Biochemist: The target is a DUF6879 family protein from an unclassified Streptomyces: MAELVRSRRSSISRGVRMRRARIVSEPVSEYIKYEYDVTERHNVAAGEEVRWLPRRRAADLALPGADCWLIDQEIVIFNHIDGNGNWNPATGMEVRSDPATARMVDSAFESVGERAVPHTAYQPR

The starting nanobody, numbered sequentially like the target, is: QVQLQESGGGLVQAGGSLRLSCAASGRTSSLQNTGWFRQAPGKEREFVAAILLRFGLPKYVDSVKGRFTISRDNSKNTVYLEMNSLKPEDTAVYYCGAGFNLRLLRRSEDDYDYWGQGTQVTVSS

Structural biologist: All structures and binding outcomes here are computed, and none is measured.

Biochemist: What does D111→F do in the binder's CDR3?

Structural biologist: D111 has no steady contact with the target. With phenylalanine, predicted affinity falls sharply, and the parent stays. The variant has no reliable pose, so contacts cannot explain why.

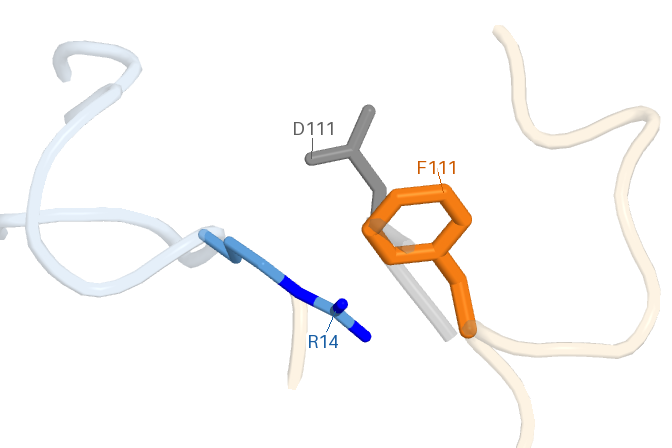
D111→F near target R14, with the old side chain gray, the new one orange and target residues blue. Here and below, any dashes link polar atoms that lie close in one sampled model; the text goes by what most predictions agree on, which may be fewer bonds.

Biochemist: And P58→G, in CDR2?

Structural biologist: P58 makes no lasting target contact. The variant is about level with the parent by the score and is not kept. Glycine makes none either, and the proline's rigidity seems dispensable.

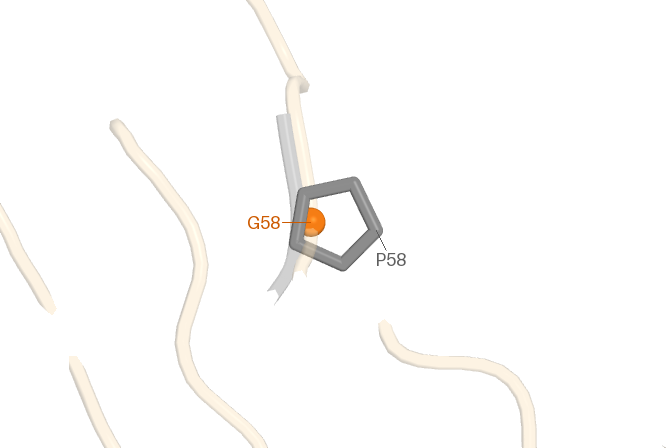
P58→G, with no target residue close enough to draw.

Biochemist: What about F100→G with L104→F, both in CDR3?

Structural biologist: F100 rests against target R17, and the backbone of L104 hydrogen-bonds to target D72. The pair is computed to be unfavorable and is dropped. No dependable pose emerges, and this variant alone cannot separate the changes.

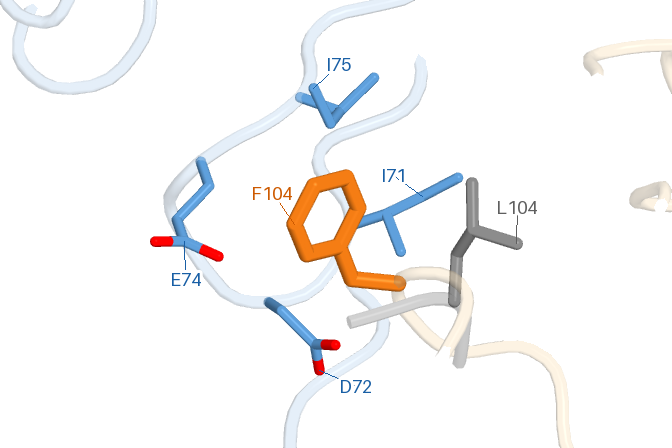
L104→F beside target I71, D72, E74 and I75.

Biochemist: And L104→F alone?

Structural biologist: Replacing only that leucine leaves predicted affinity essentially unchanged, so the parent stays. F104 keeps the backbone bond and lies against target D72 and I75, while binder L105 loses its hold on D72. This points to F100→G, alone or in combination, as the previous variant's problem.

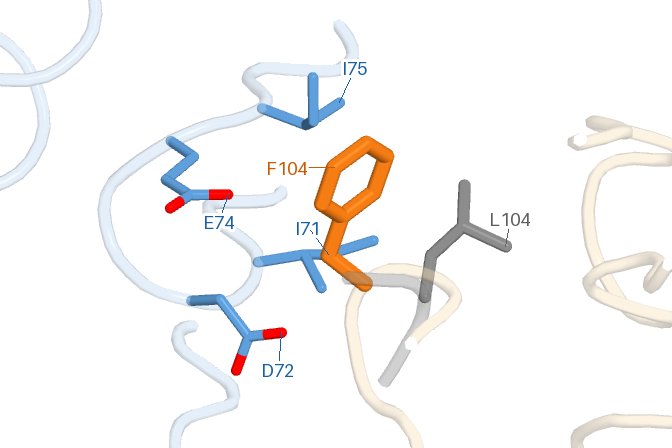
L104→F alone, beside target I71, D72, E74 and I75.

Biochemist: How does R103→T with L105→G fare?

Structural biologist: In CDR3, R103 grazes target R8 through S11 and D72. L105 bonds to D72 through its backbone and touches D72, E74 and I75. The variant is superior by the score and becomes the parent. T103 hydrogen-bonds to D72, while G105 only brushes it. The new bond may help, as may removing a positive charge near target R8 and R9, but neither change is isolated.

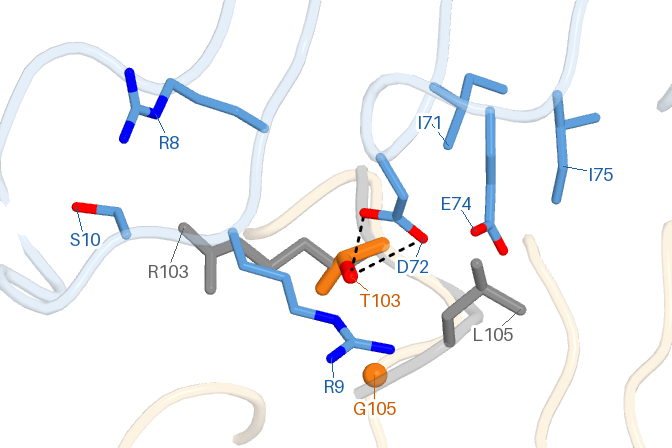
R103→T and L105→G with target R8, R9, S10, I71, D72, E74 and I75.

Biochemist: What happens with R54→E and L102→Q?

Structural biologist: R54, in CDR2, leans on target W69. L102, in CDR3, nestles among target S7, M18, W69 and I71, with a backbone bond to S7. Predicted affinity falls steeply, and both changes are discarded. E54 hardly reaches W69, and Q102 keeps the bond but loses its packing with S7 and I71. Either could be responsible, since glutamate and glutamine both suit a greasy surface poorly.

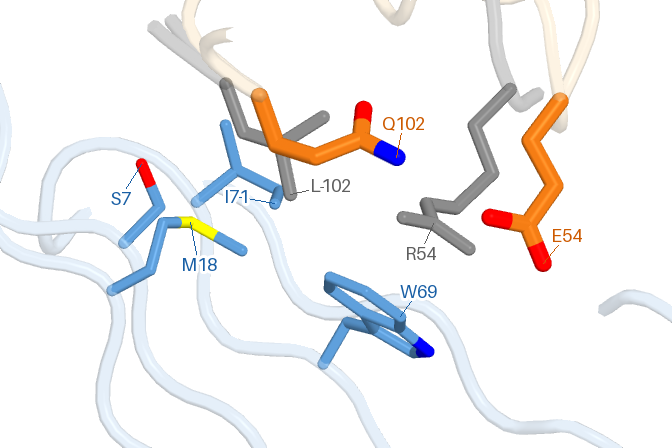
L102→Q and R54→E with target S7, M18, W69 and I71.

Biochemist: And F55→Y with N101→S?

Structural biologist: F55, in CDR2, covers target W69, I71, I77 and M93. N101, in CDR3, touches and hydrogen-bonds to target R17. The variant is far inferior by the score and is set aside. Its pose is uncertain. A hydroxyl may be costly to bury in that hydrophobic patch, or serine may be too short to replace asparagine.

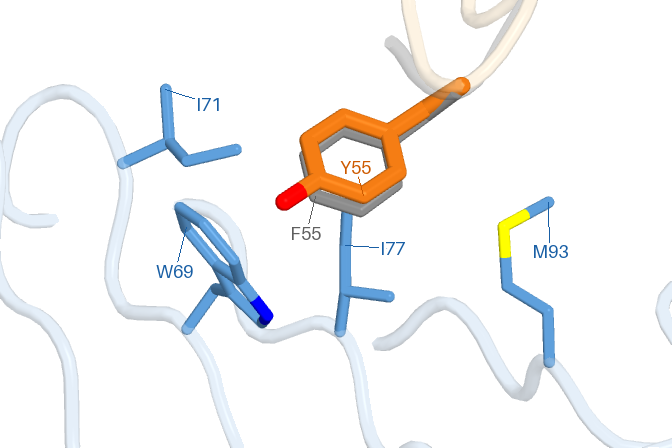
F55→Y laid onto the parent's pose, with target W69, I71, I77 and M93.

Biochemist: What does L57→V do?

Structural biologist: This CDR2 leucine contacts target I75 and V95. Predicted affinity rises, and the variant becomes the parent. Valine retains V95, and binder K59 gains a salt bridge with target E74. The shorter hydrophobic side chain may let the loop settle so that those charges meet.

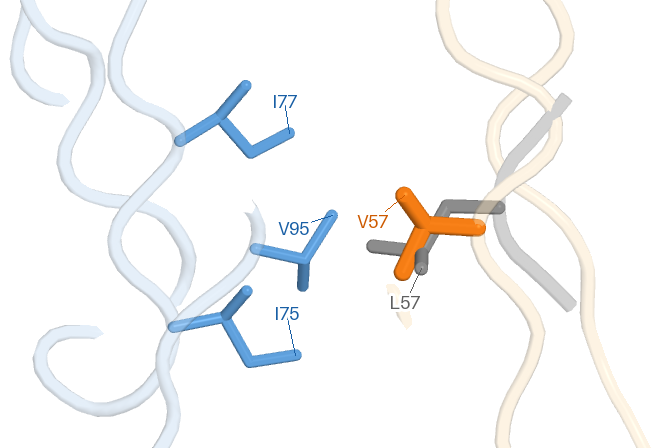
L57→V with target I75, I77 and V95.

Biochemist: Then what about K59→Y?

Structural biologist: K59 is the CDR2 partner of target E74. The change is computed to be unfavorable, so lysine stays. Tyrosine finds no steady contact, and the pose shifts, with CDR3 gaining contact with target V16 and losing R17. The missing salt bridge is the likely cost.

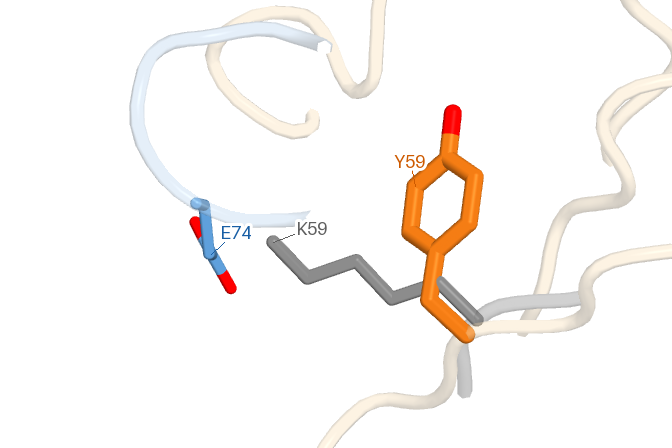
K59→Y near target E74.

Biochemist: And F55→L together with K59→E?

Structural biologist: F55 sits on the hydrophobic patch around target W69, and K59 pairs with E74. Predicted affinity falls heavily, and neither change is kept. There is no trustworthy pose. Leucine may cover too little of the patch and glutamate may repel E74, but their shares are unknown.

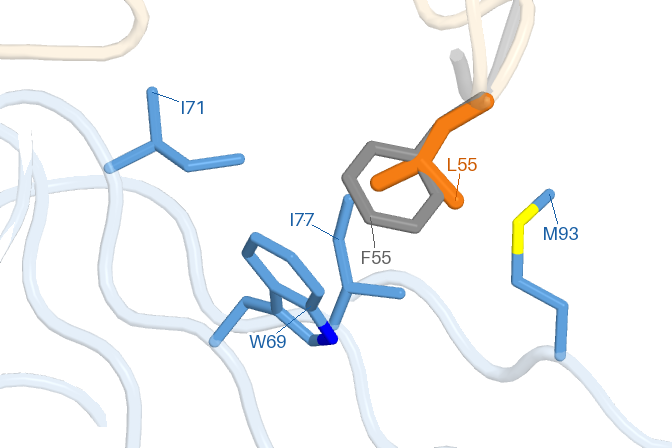
F55→L laid onto the parent's pose, with target W69, I71, I77 and M93.

Biochemist: How about L102→F?

Structural biologist: L102 contacts target M18, W69 and I71, and its backbone bonds to S7. The variant is markedly inferior by the score, so leucine remains. Phenylalanine reaches the same residues but swaps the S7 bond for a backbone bond with target V16. Binder K59 loses E74, and F100 loses R17. The larger ring may displace the binder enough to spoil contacts elsewhere.

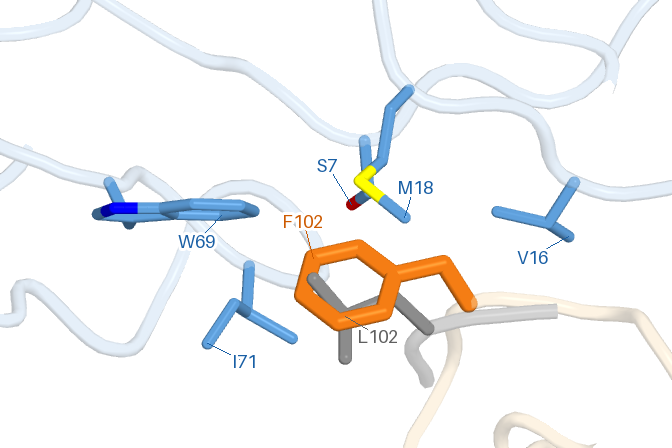
L102→F with target S7, V16, M18, W69 and I71.

Biochemist: And L102→V with R107→D?

Structural biologist: L102 fills that same hydrophobic site, while R107, also in CDR3, only skims target S10. The combination is computed to be unfavorable and is dropped. Valine keeps leucine's partners, and D107 has no steady contact. The pose shifts, pairing binder D111 with target R9 but breaking the bridge from K59 to E74. That trade may be a poor one, though neither change can be singled out.

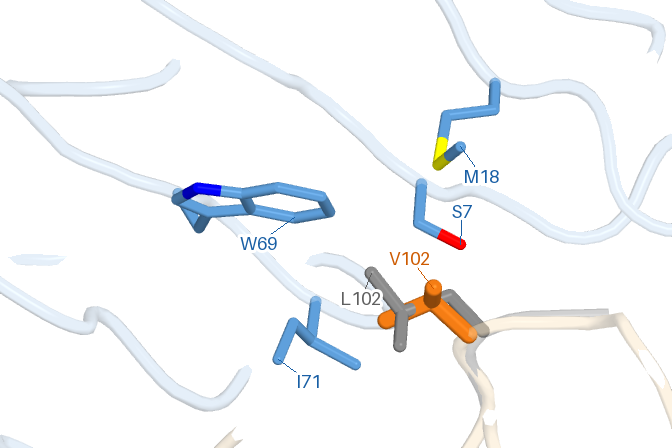
L102→V with target S7, M18, W69 and I71.

Biochemist: What does F100→L give?

Structural biologist: F100 lies against target R17. Predicted affinity holds about steady, and the parent stays. Leucine makes the same contact, so the aromatic ring seems unnecessary, although the earlier glycine variant suggests that some bulk matters.

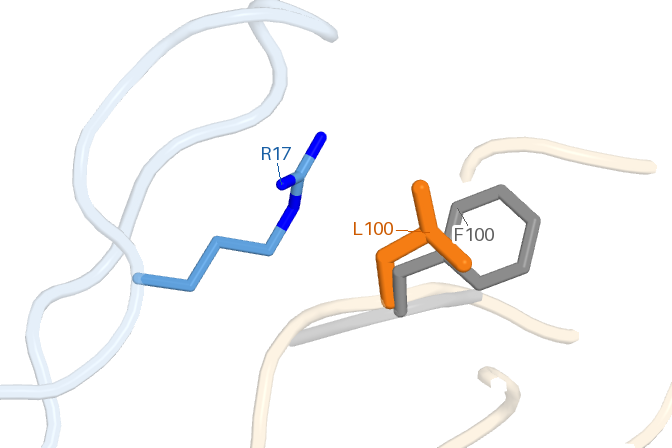
F100→L beside target R17.

Biochemist: What about D111→F on the current parent?

Structural biologist: D111 still has no steady target contact. Here the change is computed to be favorable, and it is carried forward. F111 settles against target R9 and G15. The pose shifts, so binder F100 leaves R17, while N101 contacts G15 and V16 and hydrogen-bonds to the V16 backbone. The same change lowered predicted affinity sharply in the starting design, so the intervening changes presumably make this arrangement accessible.

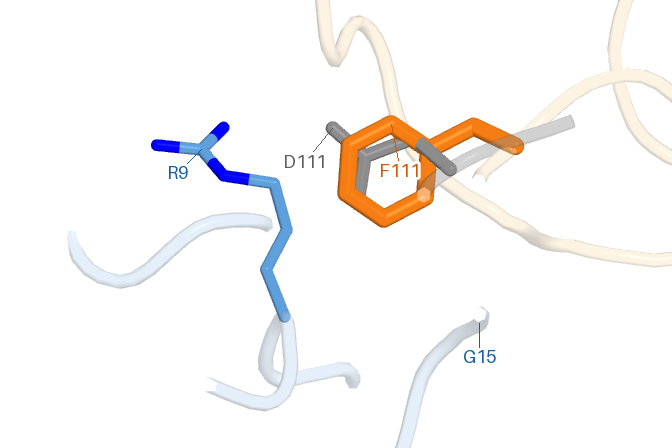
D111→F with target R9 and G15.

Biochemist: And K59→T?

Structural biologist: K59 bridges to target E74, though it also lies near the like charge of target R9. Predicted affinity falls a long way, and lysine is retained. Threonine makes no steady contact, and binder N101 and E109 lose their bonds to target V16 and R14. As with tyrosine, losing the salt bridge probably matters, outweighing any relief from repulsion.

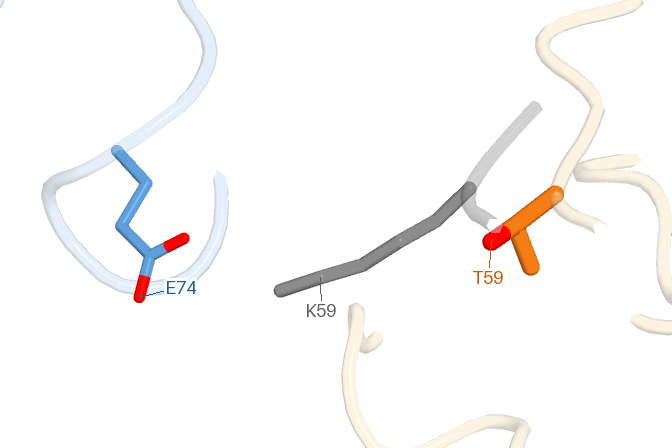
K59→T near target E74.

Biochemist: What comes of V57→P?

Structural biologist: V57 touches target I75 and V95 in this parent. The change is computed to be strongly unfavorable and is not kept. No pose is reliable, but proline restricts the backbone and removes its amide hydrogen, which could distort CDR2.

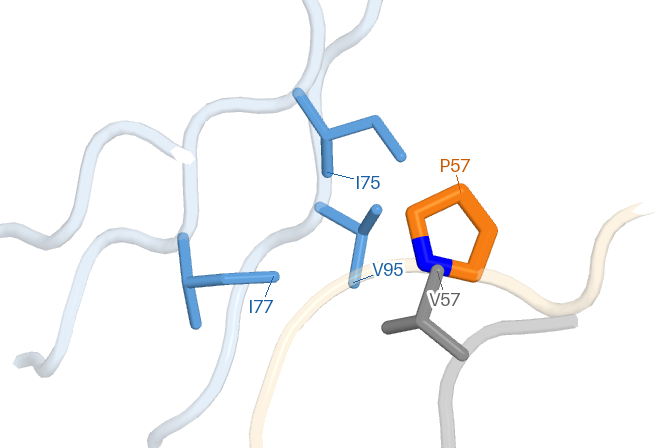
V57→P laid onto the parent's pose, with target I75, I77 and V95.

Biochemist: And F55→M with V57→F?

Structural biologist: F55 spans target W69, I71, I77 and M93, and V57 meets I75 and V95. By the score, the variant is far inferior, and the parent stays. Methionine holds only I77 and M93, while F57 keeps valine's partners. Binder L52 and R54 also lose I71 and W69. Thinner coverage of the patch is a plausible cause, though extra bulk at 57 may contribute.

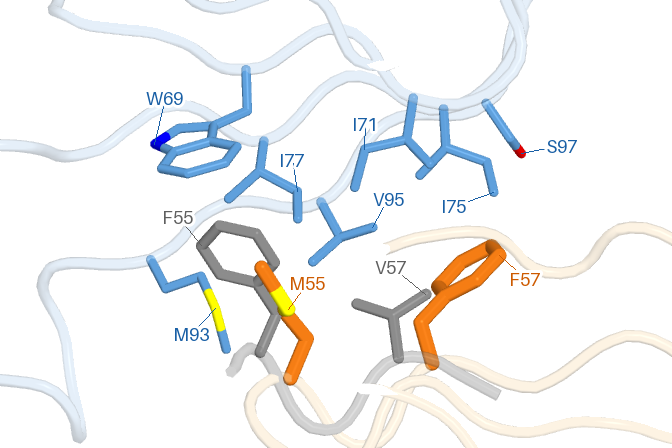
F55→M and V57→F with target W69, I71, I75, I77, M93, V95 and S97.

Biochemist: Which design is best overall?

Structural biologist: The one carrying L57→V, R103→T, L105→G and D111→F. It is far superior to the start by the score, with a confidently predicted interface.

Its sequence is: QVQLQESGGGLVQAGGSLRLSCAASGRTSSLQNTGWFRQAPGKEREFVAAILLRFGVPKYVDSVKGRFTISRDNSKNTVYLEMNSLKPEDTAVYYCGAGFNLTLGRRSEDFYDYWGQGTQVTVSS

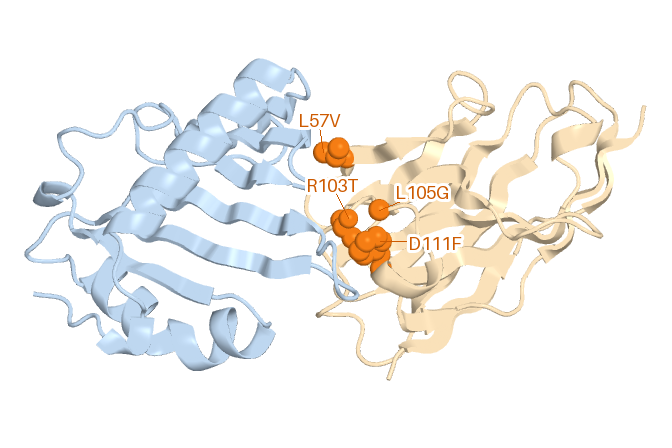
The final complex, with the target pale blue, the binder pale orange and side chains that differ from the start as orange spheres.

Biochemist: So what does this target want from a binder?

Structural biologist: The predictions favor hydrophobic cover for its strands. Binder F55 spans target W69, I71, I77 and M93, helped by L52 and R54, though F55 is never changed alone. A medium-sized leucine suits binder position 102, against M18, W69 and I71, and a compact valine suits 57, against I75 and V95.

Around that core, they favor a positive side chain at binder 59 for target E74, and a small hydrogen-bonding one at 103 for D72, seen together with glycine at 105. Once the other retained changes are present, phenylalanine at 111 fits against target R9 and G15. Binder N101 bonds to the backbone of target V16, and the CDR3 backbone bonds to S7, R14, G15 and D72. Positions 58, 100 and 104 tolerate glycine, leucine and phenylalanine, respectively, in the parents tested.

The predictions argue against removing the charge at 59, putting proline at 57 or enlarging 102 to phenylalanine. Less certainly, because the evidence comes from paired changes, they discourage replacing F55, placing glycine at 100, or putting glutamate at 54 or glutamine at 102 against the hydrophobic patch.